How does a small protein grip a surface where greasy side chains lie among charged ones? This site on microsporidian pseudouridine synthase B mixes both across its strands and loops, so a binder has to cover nonpolar patches without leaving buried charges unpartnered. All structures and binding outcomes described here come from computation, and none has been measured.

The target sequence is: MKSLFNKVEISSSCCLGKKDKRDINKQLGYEVLEKNETYMVHRCKNKASLISLGGSAILFCLNRKYFPTIRYLEGHGGGFYEVFLDEGALEPLCRGADVMIPGVLKYKDLIKKGFEAGDTIVVRIIGKSIVAVGEAIVGLKDMEASSRGVGIEVYHRVGDGLYTERQL

The starting binder, a nanobody, is: QVQLQESGGGLVQAGGSLRLSCAASGFTSDLYSMGWYRQAPGKEREFVAWIGTYKPLQYADSVKGRFTISRDNAKNTVYLQMNSLKPEDTAVYYCARFERSGFKINLYWGQGTQVTVSS

Computed backbone of the complex, before any changes:
């Protein structure tokens, strides 16, 4: 299955600067990157970048926008919009499928905060684990009011190379 | 200023093929995803095919194995190759573009192209 992070191939690495750390936290809306920690930036051959702490990837960056990794989210609850799917979604997600609007709406009552198109979305299997990270391409209100199709474009999912790599 | 224009529709016999094109003009970003949707008379618009910003593909179950979406970035055009067409595929086909601008995503629709599959 082809995906953005099917494998992770790093072309260069450097320390993350203090200004960049501040700018990333501002973009994310809370302090993901701690003042007293040293983070590495890894540029990948697929044009993505990764931010790591102690070799563990905690953020990925696509076109200047930062997203949490699933590994980071496993250790740090909250802060991001979540949607909830049943277990039937797991196999399509692992094959590289994006999340369809009807799947999101089936469990809309579990969604705690409404999101807009372009917001970072964490995908969780009901009562279980986080399985994917991506972007809403349609806001929640528009999903409720309108047509079918893809609702969330998924960039990172359990089982991809970014998830399975323990050390960078 | 921005425009999506579908083409390639028409009348075709069952079992035949058509290739739809969605040409984009006036867009300045190369960060977009696109979908094909269709609407038969008296029916709701339904999802057909998807190509994501970073190239993941997705298809409705009813068209898997018969339809293929692809993108030519040099021509700023997305295609839908439709093979083994059935009368049930008869519809107006629309392309939709989800374009990133800053941290927002804007949705644009084409005007549609008619596909008619005769038995």
């Amino acid at each position: 299955m082809k995906s953005l992070f099917n494998k992770v191939e790093i072309s260069s690495s450097c320390c993350l600067g203090k200004k960049d750390k501040r700018d990333i936290n501002k973009q994310l809306g809370y302090e993901v990157l701690e003042k007293n920690e040293t983070y590495m930036v890894h540029r990948c051959k697929n044009k993505a970048s990764l931010i790591s702490l102690g070799g563990s990837a905690i953020l990925f960056c696509l076109n200047r926008k930062y997203f949490p990794t699933i590994r980071y989210l496993e250790g740090h609850g909250g802060g991001f919009y979540e949607v909830f799917l049943d277990e039937g979604a797991l196999e399509p997600l692992c094959r590289g499928a994006d999340v369809m609007i009807p799947g999101v709406l089936k469990y809309k009552d579990l969604i705690k905060k409404g999101f807009e198109a372009g917001d970072t979305i964490v995908v969780r299997i009901i009562g279980k684990s986080i399985v994917a990270v991506g972007e809403a391409i349609v806001g929640l209100k528009d999903m409720e009011a309108s047509s079918r199709g893809v609702g969330i474009e998924v960039y990172h999912r359990v089982g991809d190379g970014l998830y399975t790599e323990r050390q960078l | 200023q921005v425009q999506l224009q579908e083409s390639g529709g028409g009348l075709v016999q069952a079992g035949g093929s058509l290739r739809l094109s969605c040409a984009a003009s006036g867009f300045t970003s190369d960060l977009y995803s696109m979908g094909w949707y269709r609407q038969a008379p008296g029916k709701e618009r339904e999802f057909v095919a998807w190509i994501g910003t970073y190239k993941p593909l997705q298809y409705a179950d009813s068209v898997k194995g018969r339809f293929t979406i692809s993108r030519d970035n040099a021509k700023n055009t997305v295609y839908l190759q439709m093979n083994s067409l059935k009368p049930e595929d008869t519809a107006v086909y629309y392309c939709a573009r989800f374009e990133r601008s800053g941290f927002k995503i804007n949705l644009y629709w084409g005007q549609g192209t008619q596909v008619t599959v005769s038995s």

Numbering runs sequentially along each chain and follows no antibody scheme. The nanobody meets the target with its three variable loops, CDR1, CDR2 and CDR3, and part of its framework. Every change is in the binder, and each variant is compared with its parent, the best design up to that point.

G52 in CDR2 grazes target E153, while F103 in CDR3 rests against target Q27 and K65. True or false: G52→Q with F103→L would favor binding? False; the pair is predicted to disfavor it strongly, and the parent stays. No reliable bound arrangement emerges, so there are no new contacts to read, and neither change can be blamed alone.

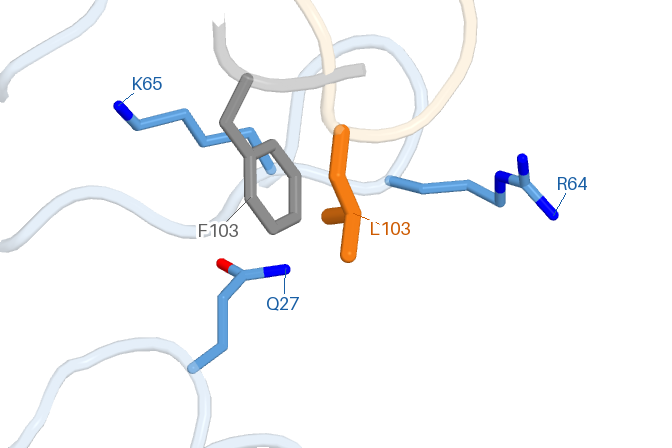
F103→L is shown with the old side chain in gray, the new one in orange, and target Q27, R64 and K65 in blue. Here and below, any dashes link polar atoms that lie close in one sampled model; the discussion ignores those that don't recur across predictions.

Y54 in CDR2 lies against target L4, L62 and Y155. Would Y54→W help or hurt the interaction? It is predicted to hurt badly, leaving the binder without a dependable position on the target. Tryptophan keeps the aromatic character, but its double ring may be too large for this patch.

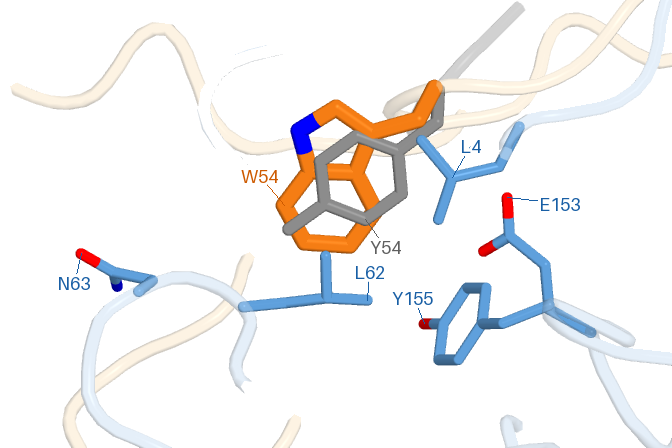
Y54→W is shown with target L4, L62 and Y155.

In CDR3, F98 contacts target I137, and F103 contacts target Q27 and K65. Would F98→G with F103→L be a step backward? Yes, modelled binding worsens. L103 keeps the same partners, but G98 makes no lasting contact. Elsewhere, binder E44 gains a salt bridge to target R148, and binder W50 loses its hydrogen bond to target D98. Removing a ring from I137 is a plausible cost, though the two changes are not separated.

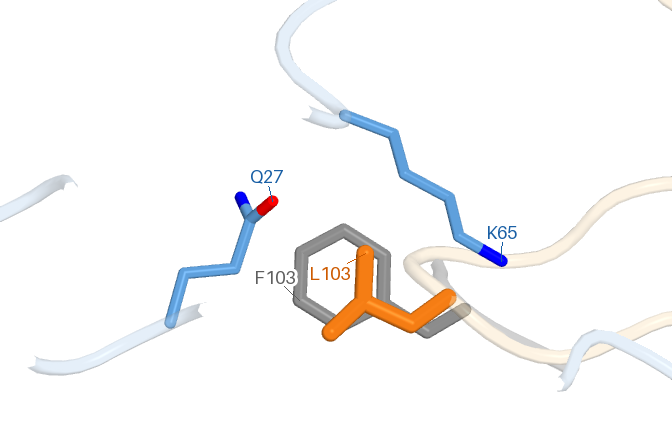
F103→L is shown with target Q27 and K65.

I105 in CDR3 fits against target A117, G118 and I137. If we introduce I105→Y, should we expect improvement? No, expect a steep decline, with no trustworthy placement of the binder. A long ring with a polar tip probably fits poorly where a compact, branched side chain sits.

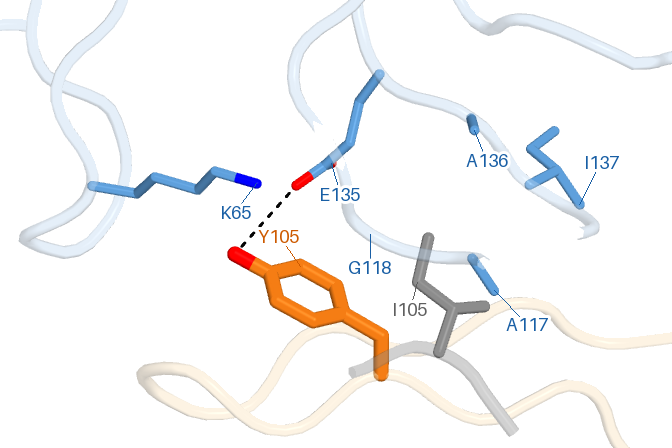
I105→Y is shown with target A117, G118 and I137.

Binder G52 has only a glancing contact with target E153. True or false: G52→H alone would favor binding? False; predicted binding is far worse, and the complex is left uncertain. Glycine takes up little room and permits unusual backbone angles, and histidine may sacrifice either advantage.

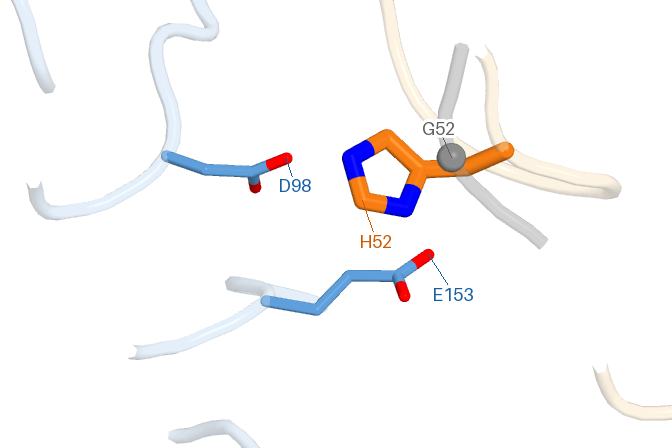
G52→H is laid onto the parent's pose, with target D98 and E153.

The ring of binder Y54 covers target L4, L62 and Y155. Would Y54→N help or hurt? It hurts greatly in the prediction, which gives no convincing complex. Small, polar asparagine is a poor partner for leucines. Taken with the tryptophan result, this suggests that the patch needs a nonpolar surface of a particular size.

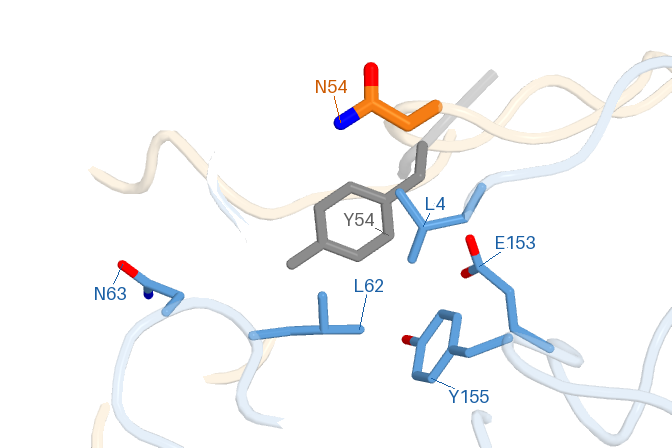
Y54→N is laid onto the parent's pose, with target L4, L62 and Y155.

L31 in CDR1 leans on target N63, and Y54 in CDR2 on target L4, L62 and Y155. Would L31→Y with Y54→F be a step backward? No, it is a predicted step forward, and this variant becomes the parent. Both new residues keep the old partners. Y31 may offer N63 a broader face, while F54 keeps the ring and sheds a hydroxyl that could be costly to bury. Either change, or both, could supply the gain.

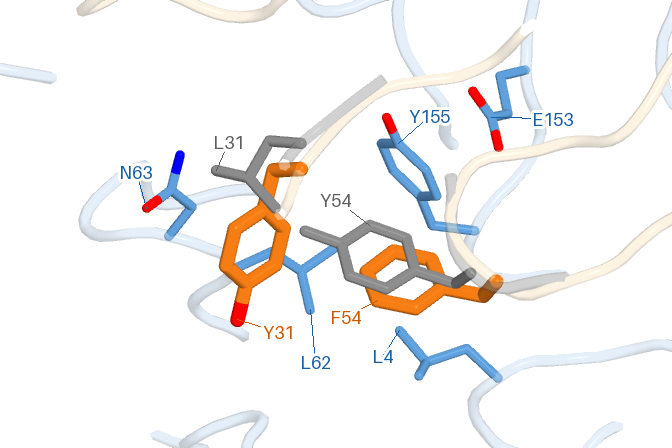
L31→Y and Y54→F are shown with target L4, L62, N63 and Y155.

K104 in CDR3 only brushes target A117. Is K104→L bad news for binding? Yes, computed binding suffers severely, and the binder has no clear placement. So slight a contact does not explain the loss; perhaps replacing a charge with a greasy side chain alters the loop's shape.

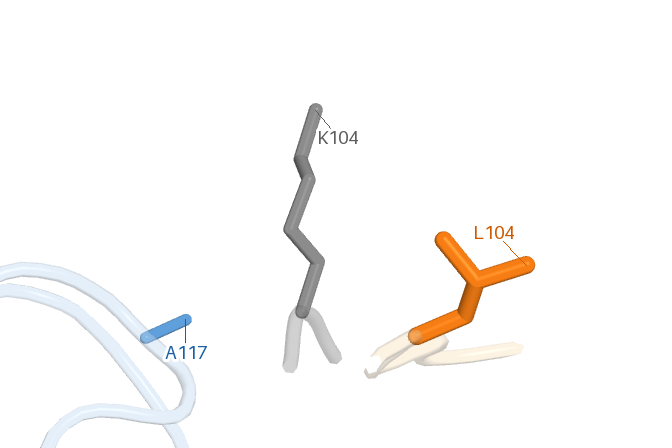
K104→L is shown with target A117.

W50 in CDR2 hydrogen-bonds to target D98 and presses against target I137 and V150. Should we expect W50→M to improve the binder? No, expect a large decline, with no well-defined complex. Methionine is nonpolar, but it lacks both the broad ring and the NH donor, either of which may matter here.

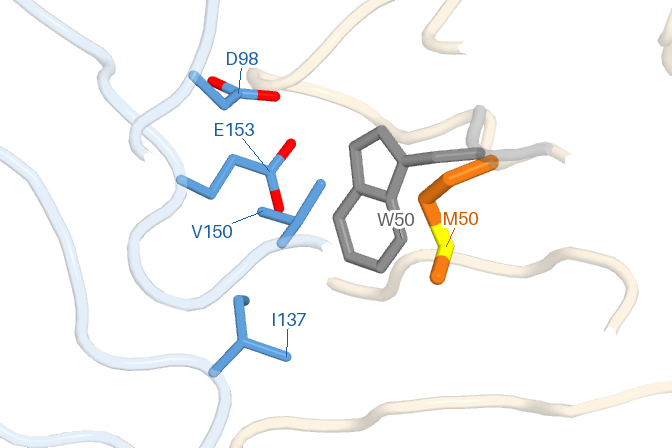
W50→M is laid onto the parent's pose, with target D98, I137 and V150.

R100 in CDR3 forms salt bridges with target E135 and E153 and a hydrogen bond with target Y155, while binder G52 skims E153. True or false: G52→D with R100→M would favor binding? False; the pair is predicted to disfavor it heavily, and no credible arrangement appears. Removing a positive charge and adding a negative one near glutamates probably creates repulsion, though each change's share is unknown.

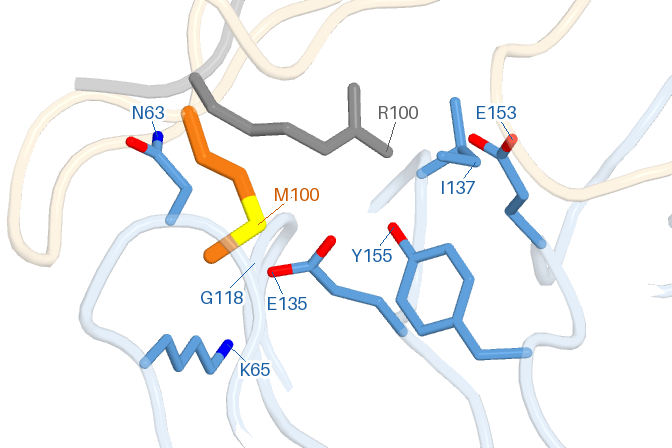
R100→M is laid onto the parent's pose, with target E135, E153 and Y155.

Binder Y31 rests on target N63. Would Y31→D help or hurt the interaction? It is predicted to hurt a great deal, and the binder's position becomes unclear. Leucine and tyrosine both provide a packing surface here, which short, charged aspartate probably cannot.

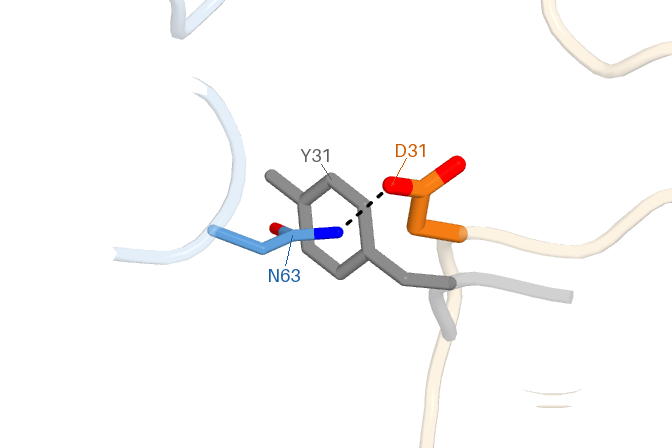
Y31→D is shown with target N63.

P56 in CDR2 makes light contact with target G96 and D98. Would P56→N be a step backward? No, modelled binding moves forward, and N56 joins the parent. It hydrogen-bonds to the backbone of target G96. Nearby, binder Q58 gives up its packing and backbone hydrogen bond with target D98 and settles against target V150. The gain may come from the new bond, which proline cannot donate, or from a less constrained loop.

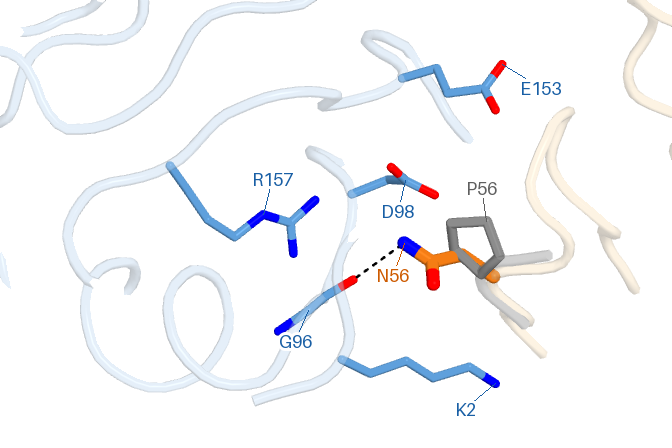
P56→N is shown with target G96 and D98.

In this parent, binder I105 touches target A117, G118, E135 and I137. Is I105→W bad news? Yes, predicted binding suffers greatly, with no reliable fit to the target. As with tyrosine, a large aromatic side chain seems unable to match the space that isoleucine fills.

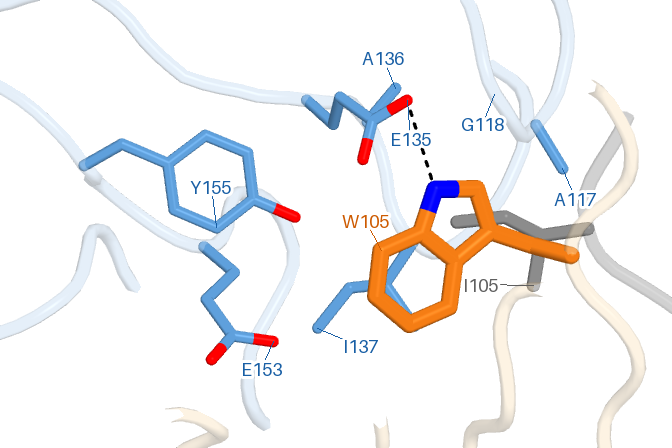
I105→W is shown with target A117, G118, E135 and I137.

Binder I105, lying against target A117, G118, E135 and I137, has the same atoms as leucine. If we introduce I105→L, should we expect improvement? No, expect a sharp decline. L105 still meets A117, G118 and I137, but not E135. Binder R100 now packs against E135 and loses a hydrogen bond to the backbone of target L62, while binder F103 leaves target K65. Moving the branch point seems to disturb neighboring CDR3 contacts, suggesting that shape matters as well as size.

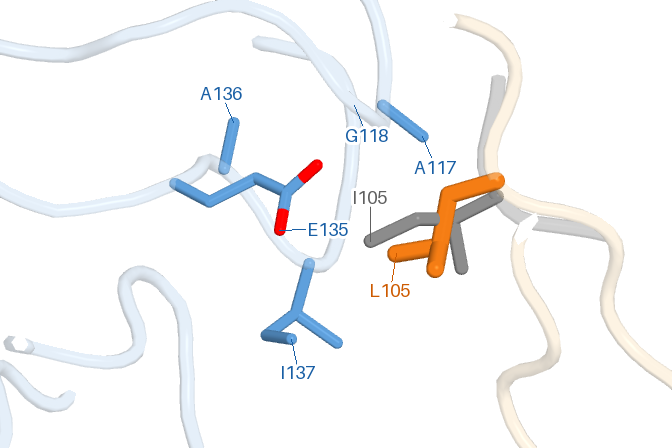
I105→L is shown with target A117, G118, E135 and I137.

S33 in CDR1 just reaches target I137 and E153. True or false: S33→A would favor binding? False; predicted binding is about the same, and the parent keeps serine. A33 still grazes E153, and binder R100 loses its bond to the backbone of target L62. Neither that bond nor the serine hydroxyl appears essential.

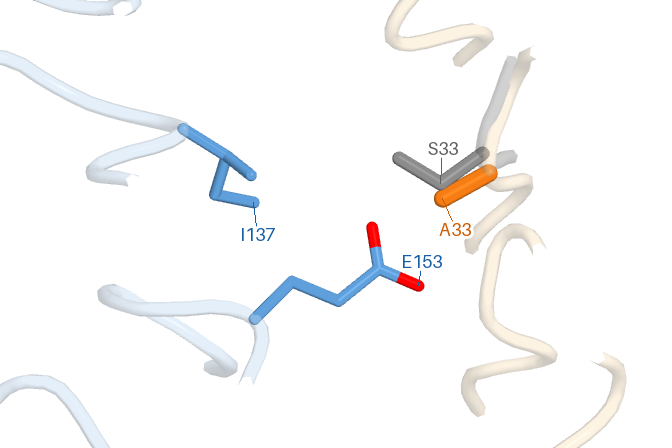
S33→A is shown with target I137 and E153.

Binder G52 lies at the edge of contact with target E153. Would G52→T help or hurt? It is computed to hurt severely, with no settled binding position. Threonine and histidine each fail alone, and glutamine and aspartate fail in pairs, consistent with a need for glycine's small size or backbone freedom.

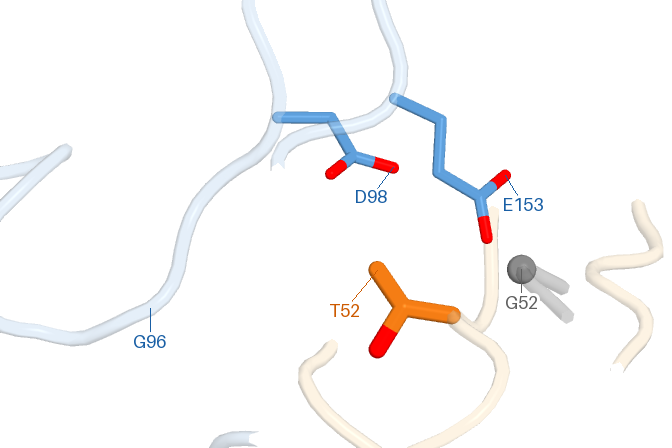
G52→T is shown with target G96, D98 and E153.

Binder R100 now has a salt bridge to target E135 and hydrogen bonds to target Y155 and the L62 backbone. Would R100→F be a step backward? Yes, predicted binding worsens greatly, and no dependable complex results. Phenylalanine can make none of those polar bonds, which is the likely reason.

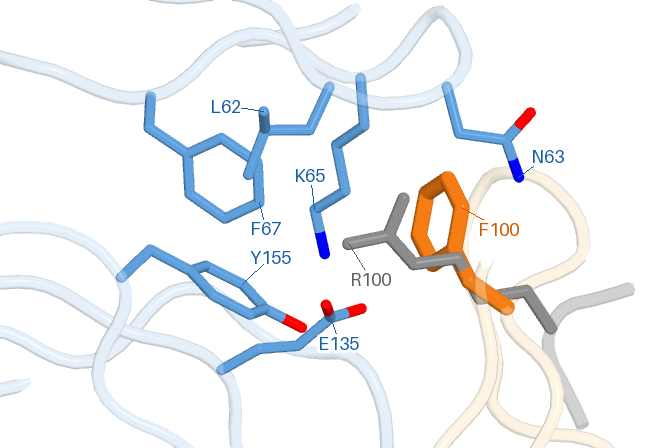
R100→F is shown with target L62, E135 and Y155.

K55 in CDR2 makes faint contact with target K2. Is K55→N bad news for binding? No, it is good news: predicted binding rises, and the change is kept. N55 has no persistent target contact, and binder R100 loses its bond to the backbone of target L62, so the contacts do not explain the gain. Relief of repulsion between the two lysines is one possibility.

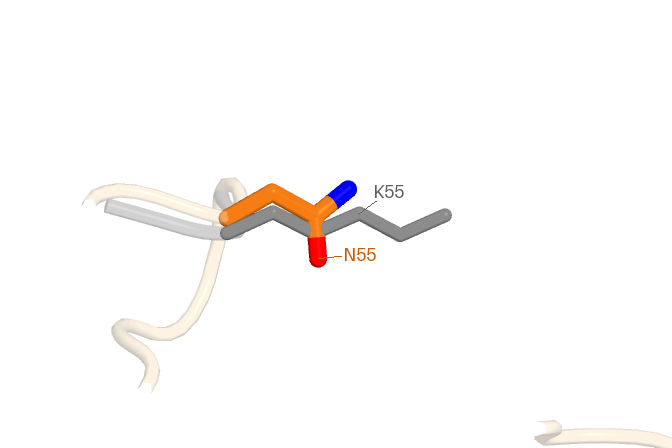
K55→N is shown with no target residue close enough to draw.

The best design of the series carries L31→Y, Y54→F, K55→N and P56→N. It is predicted to bind far better than the starting nanobody, and its interface is modelled with confidence.

Its sequence is: QVQLQESGGGLVQAGGSLRLSCAASGFTSDYYSMGWYRQAPGKEREFVAWIGTFNNLQYADSVKGRFTISRDNAKNTVYLQMNSLKPEDTAVYYCARFERSGFKINLYWGQGTQVTVSS

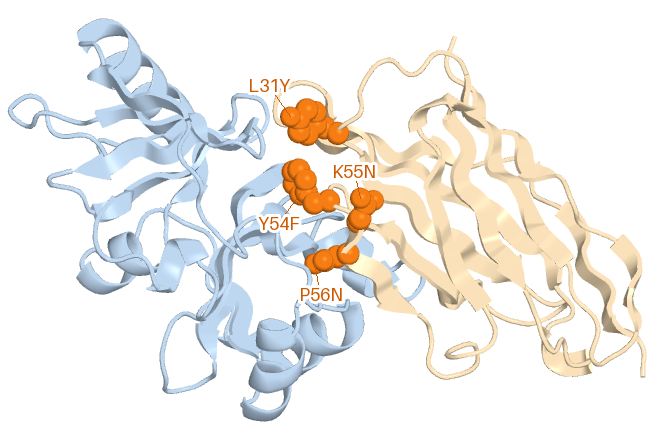
The whole final complex is shown with the target in pale blue, the binder in pale orange, and side chains that differ from the start as orange spheres.

For this target, the predictions favor closely fitted nonpolar side chains. Binder position 54 suits a single aromatic ring against target L4, L62 and Y155. Position 105 suits isoleucine against target A117, G118, E135 and I137, and position 50 suits tryptophan over target V150. Position 31 needs a packing surface for target N63, with Y31 favored in combination with F54. Binder F47, Q58, F98 and F103 extend the contact, though none is tested alone.

Among the polar contacts, the predictions favor arginine at binder position 100 for target E135 and Y155, and asparagine at 56 for the backbone of target G96. Binder T53, which is never varied, hydrogen-bonds to target E153. Away from the main contacts, the binder does best with glycine at 52, lysine at 104 and neutral asparagine at 55.

The changes to avoid in the binder, by these predictions, are added bulk at 52, an oversized or small polar residue at 54, aspartate at 31, methionine at 50, leucine at 104 and loss of the charge at 100. At 105, both aromatic rings and the closely related leucine are expected to weaken binding sharply.